# Reading a nanobody interface on a Phaeobacter protein

The starting design is a 113-residue nanobody that lies across the helices and strands of a putative quinol monooxygenase from Phaeobacter. Every structure and outcome here is computed, with no assay behind it.

Target sequence: MQEAIIVTIKPIRETREAIISMLKEMIRKTQDFPGCLTARFLDSQDRKELVIFQVWDSSEALEAYLTWRAERGDFMQINDYIEEEQVFRTYSVLV

Starting nanobody: QVQLVESGGGLVQPGRSLRLSCAASGYTNIIILIAWYRQAPGKQRELVASIFRSKYTKYADSVKGRFTISRDNGKNTVYLQMNSLKPEDTAVYYCNVILVNYWGQGTQVTVSS

Co-folded model of the target and the binder:
Amino acid sequence: MQEAIIVTIKPIRETREAIISMLKEMIRKTQDFPGCLTARFLDSQDRKELVIFQVWDSSEALEAYLTWRAERGDFMQINDYIEEEQVFRTYSVLV
Amino acid sequence: QVQLVESGGGLVQPGRSLRLSCAASGYTNIIILIAWYRQAPGKQRELVASIFRSKYTKYADSVKGRFTISRDNGKNTVYLQMNSLKPEDTAVYYCNVILVNYWGQGTQVTVSS
Repeated sequence: MQEAIIVTIKPIRETREAIISMLKEMIRKTQDFPGCLTARFLDSQDRKELVIFQVWDSSEALEAYLTWRAERGDFMQINDYIEEEQVFRTYSVLV
Repeated sequence: QVQLVESGGGLVQPGRSLRLSCAASGYTNIIILIAWYRQAPGKQRELVASIFRSKYTKYADSVKGRFTISRDNGKNTVYLQMNSLKPEDTAVYYCNVILVNYWGQGTQVTVSS
């Protein structure tokens, strides 16, 4: 079953462009990770929220990707650039 | 300010069972990937079991068929059921919420005659 993940990030204003640059490069590489069907990086209209939206071919593929990112320290790397903890939510794809 | 508290460790004879618990509080996300690790004296910390989205489990080869990871629906509590314990299972057991790399203090499991 296809799985989606939505990650919501509130960037610190003074370093907003730095975290955007970092995440753009990470998400471009995500698009090539086994089982990734789509990966998008979105900005809110008021520029106060960044959203990562990904769809994966299976729960196994999504888990492998998240584990790989965590082992690299990638989630911890952005802590200095965000106002609060990232919000992660997962979904089963219905259509 | 996530707090992880492991419990349920103890001294047991070989062949007996223990059930470890990991209670998470202060976590605003739904826990989607959590694991049990163990570390024996003088050894590196090793993965024992993981659970993804309350459903998808993985186990180290050394514990397959003996250990079971699970969690309560709607609770931020994760369990490790350890059956047929062996002296080689002696270690401090830790839980880890992988996405945020938070660790508990650990709970000692000692399997000895």

Numbering runs sequentially along each chain, without an antibody scheme. In the binder's CDR1, N29 rests on target V87 and hydrogen-bonds to the backbone of target F88. In CDR2, F52 covers target helix residues S59, L62, E63 and L66, while Y56 also touches S59. Binder R53 forms a salt bridge with target E3 and a hydrogen bond with target T90, and binder K58 pairs with target E63. In CDR3, L99 sits against target L66, F75 and F88, N101 against target M76, and Y102 hydrogen-bonds to target E85.

All mutations are in the binder. Each variant is compared with the baseline, the best design up to that point.

## CDR1 and the CDR2 loop

Problem: Does I30S sacrifice predicted binding strength?

Solution: No, predicted strength is about preserved, and the baseline stays. Neither isoleucine nor serine has a steady target contact at this CDR1 position, which probably explains the tolerance. Elsewhere, binder I32 reaches target F88 and binder Y56 bonds to target E3, with no net benefit.

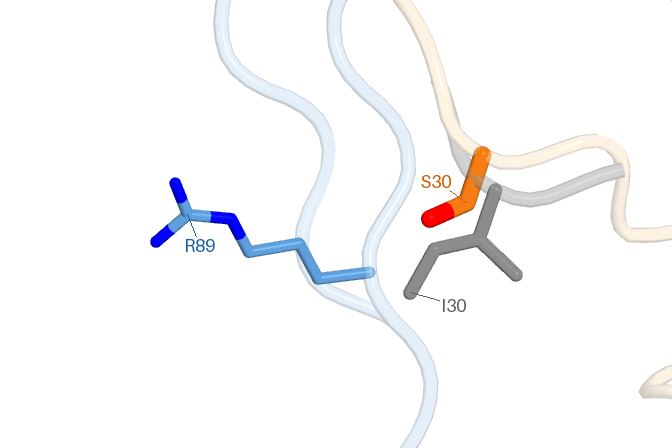
I30S near target R89, with the old side chain in gray, the new one in orange and the target in blue. Dashes in these pictures mark polar contacts in a single prediction; the description keeps to bonds found in a majority of the models.

Problem: Do F52L and R53L together reduce how well the binder is expected to hold the target?

Solution: Yes, the predicted hold is reduced, and the pair is dropped. F52 covers the target helix and R53 bonds to target E3 and T90, but the variant cannot be placed reliably. Leucine cannot supply arginine's polar bonds, although this test does not separate the two mutations.

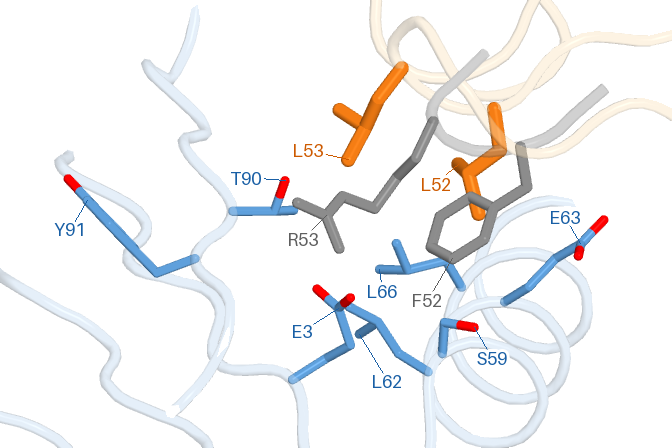
F52L and R53L among target E3, S59, L62, E63, L66 and T90.

Problem: Does S54N favour or disfavour binding in the model?

Solution: It does neither, so the baseline stands. S54 in CDR2 has no lasting contact to lose. The variant's pose is uncertain, so what the longer asparagine touches is unknown.

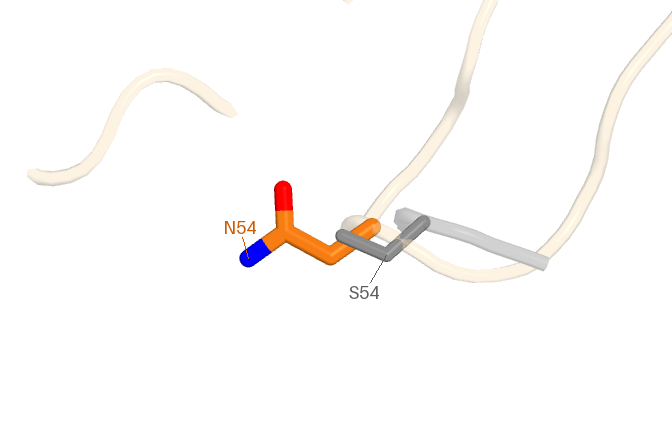
S54N, with no target residue close enough to be drawn.

Problem: Imagine the baseline with only R53Q changed. How would its predicted affinity compare?

Solution: Predicted affinity is higher, and this becomes the baseline. Glutamine replaces the salt bridge to target E3 with a hydrogen bond, while still bonding to and lying against target T90. Binder I32 also settles on target F88. A shorter, neutral side chain may fit this pose better while still satisfying its polar neighbours.

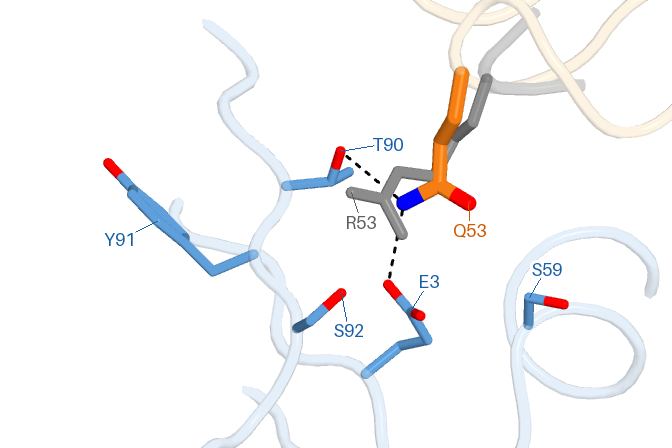
R53Q beside target E3, S59 and T90.

Problem: Does Q53I give up predicted strength?

Solution: Yes, predicted strength falls, and Q53 stays. Isoleucine cannot make glutamine's hydrogen bonds to target E3 and T90, and only grazes T90. Binder K58 loses its salt bridge with target E63, Y56 shifts from target S59 to E63, and N29 gains a bond to the target F88 backbone. Position 53 appears to need a polar tip.

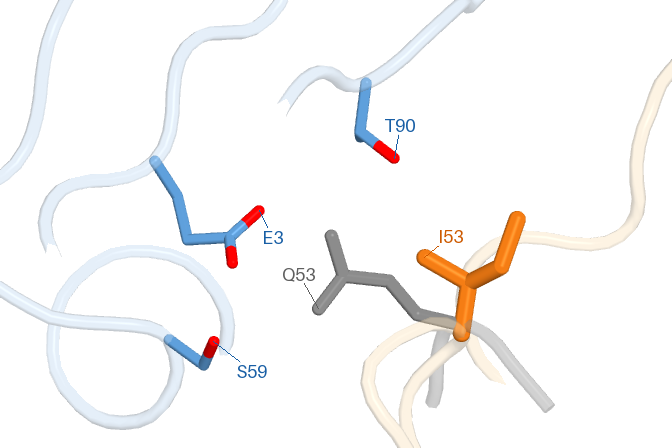
Q53I beside target E3, S59 and T90.

## The target's strand edge and the E3 corner

Problem: Do Y27N and N29S together loosen the modelled hold?

Solution: No, the predicted hold becomes firmer, and both are carried forward. In CDR1, Y27 merely leans on target E85, whereas N27 also hydrogen-bonds to it and to the target Q86 backbone. That backbone is N29's partner in the old baseline; S29 instead bonds to the target F88 backbone and lies against V87 and F88.

Binder Q1 gains a backbone bond to target E85 and I30 meets target F88, while Q53, N101 and Y102 lose some packing. Small polar side chains plausibly suit this exposed stretch of backbone, but neither mutation can take the credit alone.

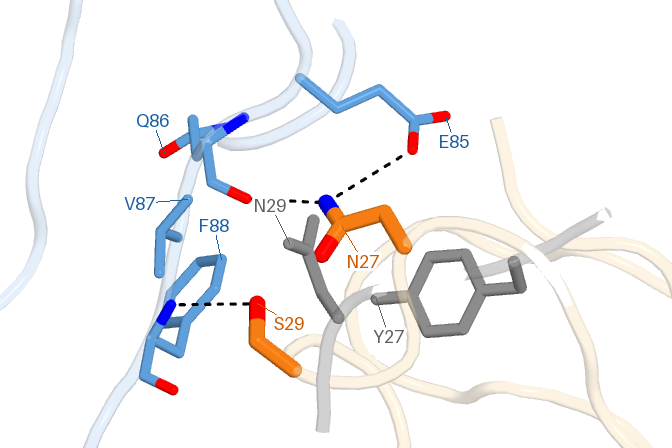
Y27N and N29S along target E85, Q86, V87 and F88.

Problem: On this new baseline, does S54N favour or disfavour predicted binding?

Solution: It disfavours predicted binding and is not kept. Unlike the unengaged serine, N54 hydrogen-bonds to target E3 and S59. However, binder N27 loses the target Q86 backbone, and S29 moves there from target F88. New contacts from Y56 to target E60 and V100 to target M76 accompany the shift. The local gain may be outweighed by the disturbance in CDR1.

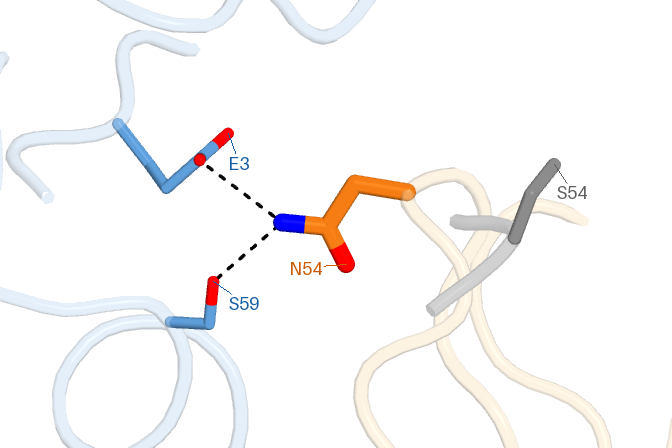
S54N near target E3 and S59, with the old binder laid onto the new pose.

Problem: Suppose only Q53R is made, restoring the original arginine. How would predicted affinity compare?

Solution: Predicted affinity is lower, so Q53 remains. Arginine recovers the salt bridge to target E3 but lacks glutamine's hydrogen bond to target T90. In this setting, pairing charges seems not to repay that loss.

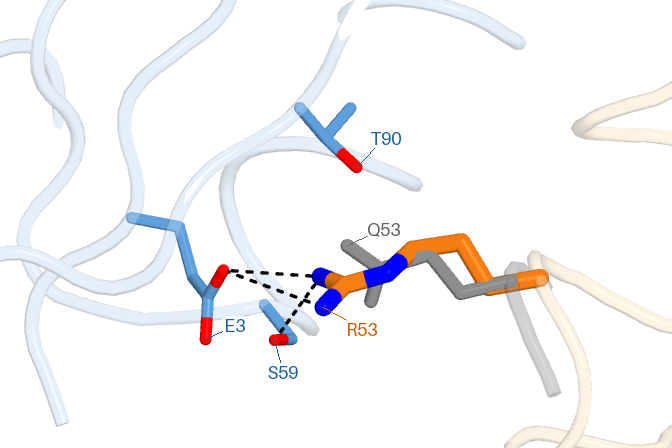
Q53R beside target E3, S59 and T90.

## The loops around target F88

Problem: Does V100W sacrifice computed binding strength?

Solution: Yes, computed strength is sacrificed, and valine stays. V100 in CDR3 only brushes target F75 and M76, while tryptophan presses against target F75 and F88. Aromatic rings often pair well, so the contacts do not explain this result.

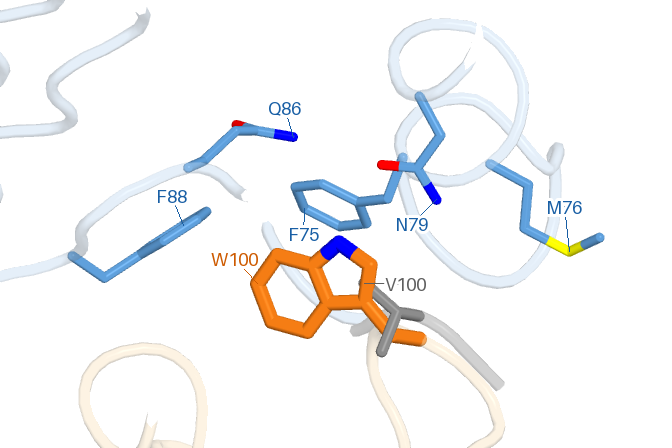
V100W among target F75, M76, N79, Q86 and F88.

Problem: Do N27Y and L33I together weaken the expected hold?

Solution: Yes, the expected hold weakens, and neither is kept. Tyrosine still touches target E85 but lacks asparagine's hydrogen bonds to E85 and the target Q86 backbone. Further along CDR1, residue 33 moves from target E63 to L66, and binder Y56 loses its bond to target S59. Either mutation could be responsible.

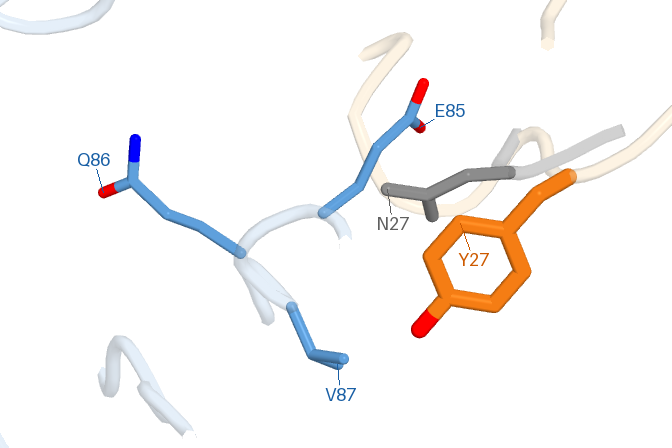
N27Y, one of the paired mutations, beside target E85, Q86 and V87.

Problem: Is I30R predicted to favour or disfavour binding?

Solution: It strongly disfavours predicted binding and is discarded. I30 now rests on target F88. Arginine keeps that contact and adds a salt bridge to target E85 and a bond to the target Q86 backbone. These are binder N27's partners, and N27 loses them. The arginine seems to displace a better arrangement, and a new contact between binder N101 and target M76 does not compensate.

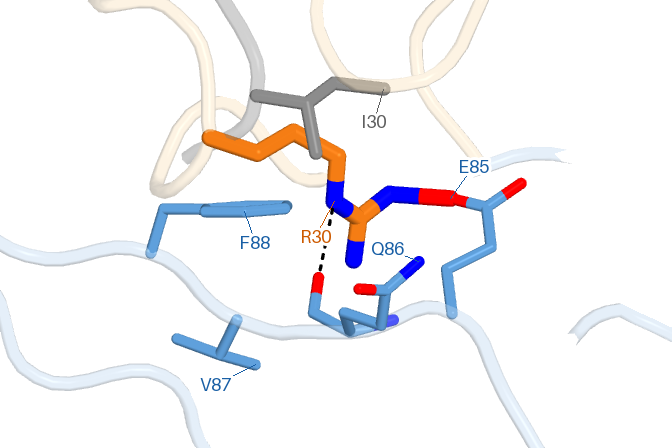
I30R along target E85, Q86, V87 and F88.

Problem: Picture the baseline with L99V alone. How would its modelled affinity compare?

Solution: Modelled affinity is lower, so leucine stays. L99 in CDR3 spans target L66, F75 and F88, whereas valine reaches only the phenylalanines. Both side chains are hydrophobic, so the likely problem is valine's shorter reach.

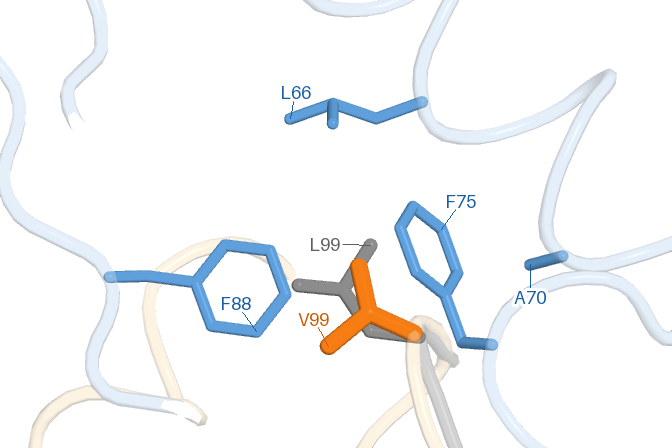
L99V among target L66, A70, F75 and F88.

Problem: Does S29P cost predicted strength?

Solution: Yes, predicted strength drops, and S29 is retained. Proline keeps target V87 but loses serine's packing and hydrogen bond at target F88. Binder N27 also loses its bonds to target E85 and Q86, although Q53 regains packing on target T90. Proline has no hydrogen-bond donor and restricts the backbone, which probably unsettles this part of CDR1.

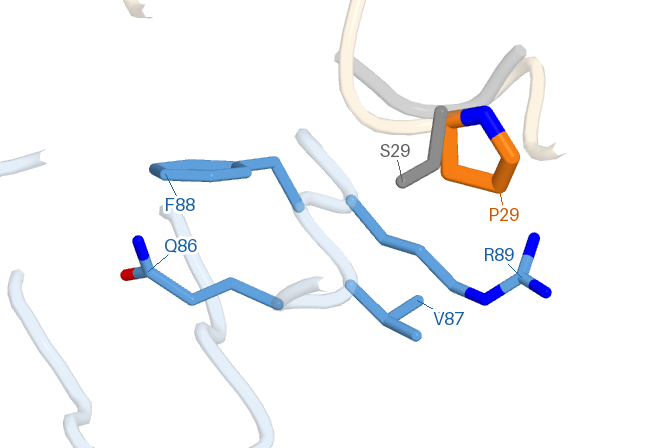
S29P along target Q86, V87, F88 and R89.

## The target's helix face and its neighbours

Problem: Do N27R and L33S together reduce the modelled hold?

Solution: Yes, the predicted hold is greatly reduced, and the baseline stands. N27 bonds to target E85 and Q86, and L33 lies against target E63, but the variant has no dependable pose. Arginine may be too long for its site, or serine too small; the pair cannot tell us which.

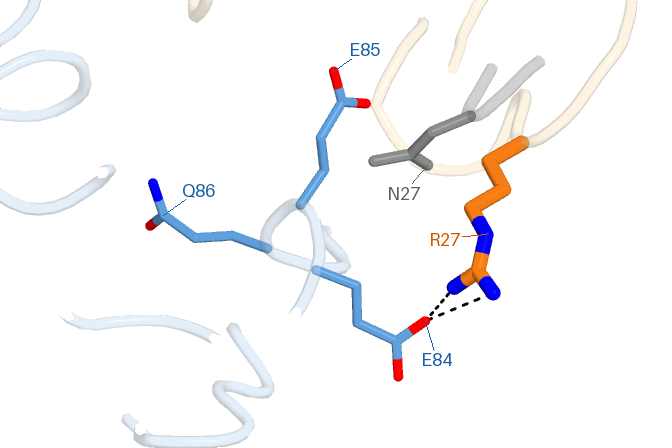
N27R, one of the paired mutations, near target E84, E85 and Q86.

Problem: Does L33V help or hinder predicted binding?

Solution: It hinders predicted binding greatly and is dropped. Leucine lies against target E63, which valine scarcely reaches. Binder Y56 loses its bond to target S59, while I32 gains contact with target T90. Leucine's length and shape appear to matter, since even a charged residue like glutamate offers carbons to pack against.

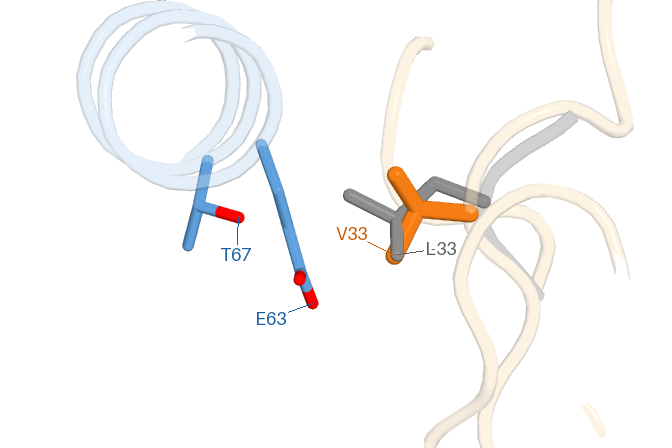
L33V near target E63 and T67.

Problem: Imagine a binder differing from the baseline only by F52V. How would its expected affinity compare?

Solution: Expected affinity is far lower, and the baseline is unchanged. F52 in CDR2 covers target S59, L62, E63 and L66, but with valine no convincing pose emerges. A short side chain that branches next to the backbone may be unable to reach this helix.

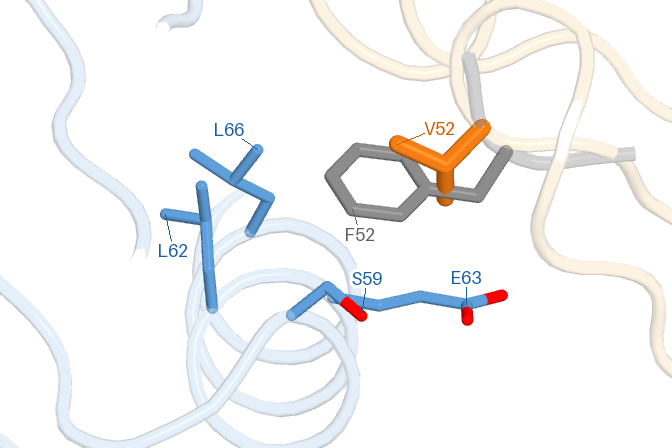
F52V facing target S59, L62, E63 and L66.

Problem: Does F52S sacrifice modelled strength?

Solution: Yes, modelled strength falls sharply, and serine is rejected. Of the surface phenylalanine covers, it only skims target S59. Binder Q53 loses its bond to target E3, Y56 trades its bond to target S59 for packing on E60, and S29 stops packing on target F88. Removing so much hydrophobic bulk seems to loosen the wider interface.

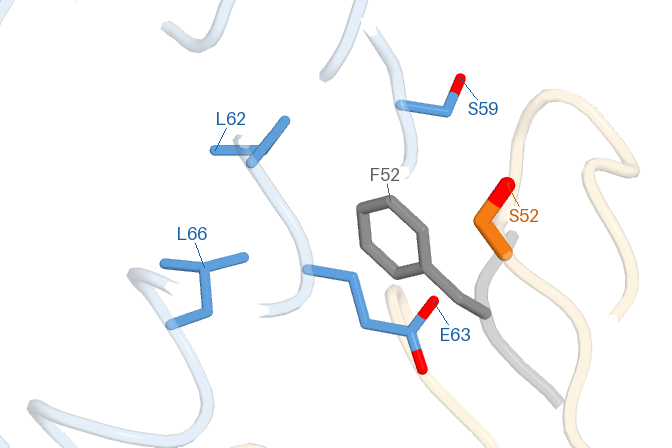
F52S facing target S59, L62, E63 and L66.

Problem: Does F52L on its own reduce the predicted hold?

Solution: No, the predicted hold becomes firmer, giving a new baseline. Leucine keeps target S59 and E63 but gives up L62 and L66. Binder L33 now reaches target L66, I32 meets target T90, and S54 bonds to target E3, although N27 and S29 lose their bonds to the target backbone and S29 its packing on F88.

Leucine may be long enough to reach the helix yet compact enough to let neighbours approach. The earlier loss with F52L and R53L therefore points toward R53L, though that baseline was different.

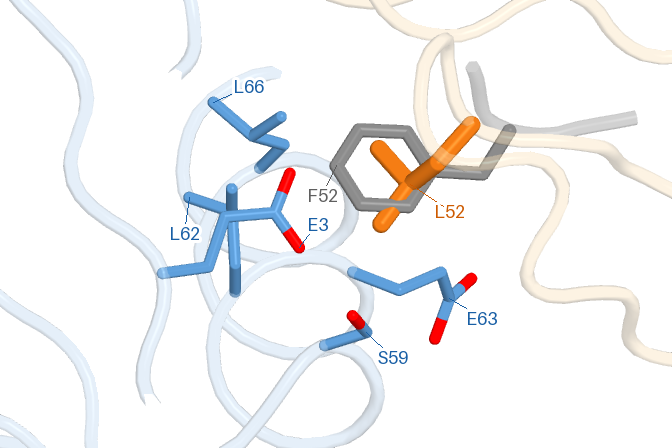
F52L near target E3, S59, L62, E63 and L66.

Problem: Do Q53R and S54N together favour or disfavour computed binding?

Solution: They favour computed binding, and both are kept. R53 preserves glutamine's hydrogen bond to target T90, without a salt bridge to target E3. N54 keeps serine's bond to E3 and adds target S59. Binder N27 and S29 recover their bonds to the target backbone, V100 shifts from target F88 to F75, and N101 leaves target M76.

Each mutation alone lowered predicted binding on the previous baseline. They may complement each other or depend on L52, and these variants cannot distinguish the two explanations.

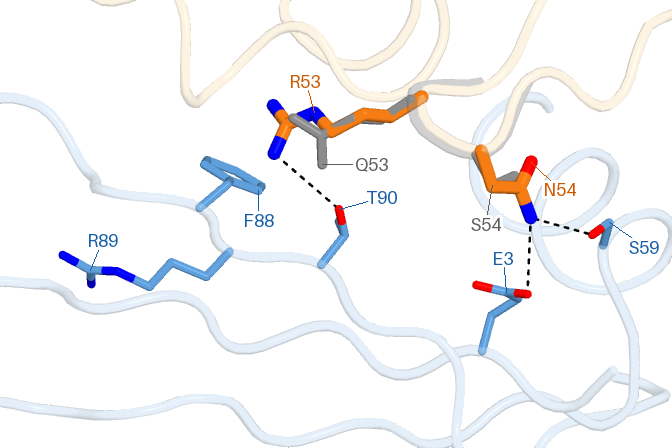
Q53R and S54N near target E3, S59, F88, R89 and T90.

## What this target wants

That last variant is the best overall, with a confidently modelled interface and far better predicted binding than the start. It carries Y27N, N29S, F52L and S54N, with position 53 back at arginine.

Final nanobody: QVQLVESGGGLVQPGRSLRLSCAASGNTSIIILIAWYRQAPGKQRELVASILRNKYTKYADSVKGRFTISRDNGKNTVYLQMNSLKPEDTAVYYCNVILVNYWGQGTQVTVSS

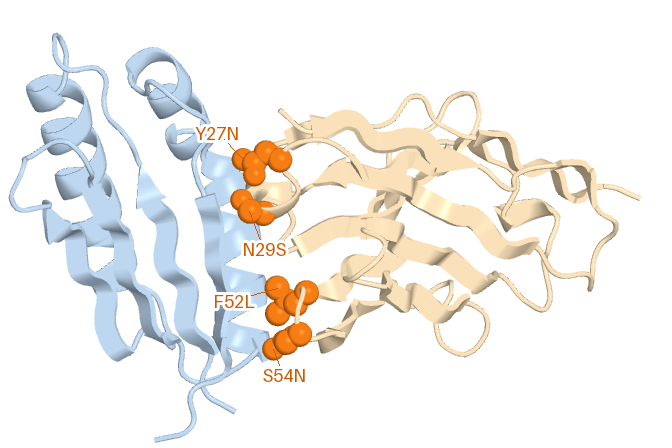
The final complex, with the target in pale blue, the binder in pale orange and the side chains that differ from the start as orange spheres.

Along target E85 to F88, the predictions favour small hydrogen-bonding side chains, namely the binder's N27 and S29 as a pair. Around target L66, F75 and F88, they favour medium-sized hydrophobic residues: binder I30, I32, L99 and V100 line this patch.

On the helix from target S59 to L66, the predictions favour leucine at binder positions 33 and 52, with Y56 alongside and K58 paired to target E63. Near target E3 and T90, they favour polar residues at binder positions 53 and 54, chosen in context. Glutamine with serine does best beside F52, and arginine with asparagine does better beside L52.

The predictions argue against shortening binder residue 33, 52 or 99 to valine, and against proline at 29, arginine at 30, isoleucine at 53 and tryptophan at 100. An added salt bridge or aromatic contact is no guarantee of improvement, so each mutation is best judged by what happens across the whole modelled interface.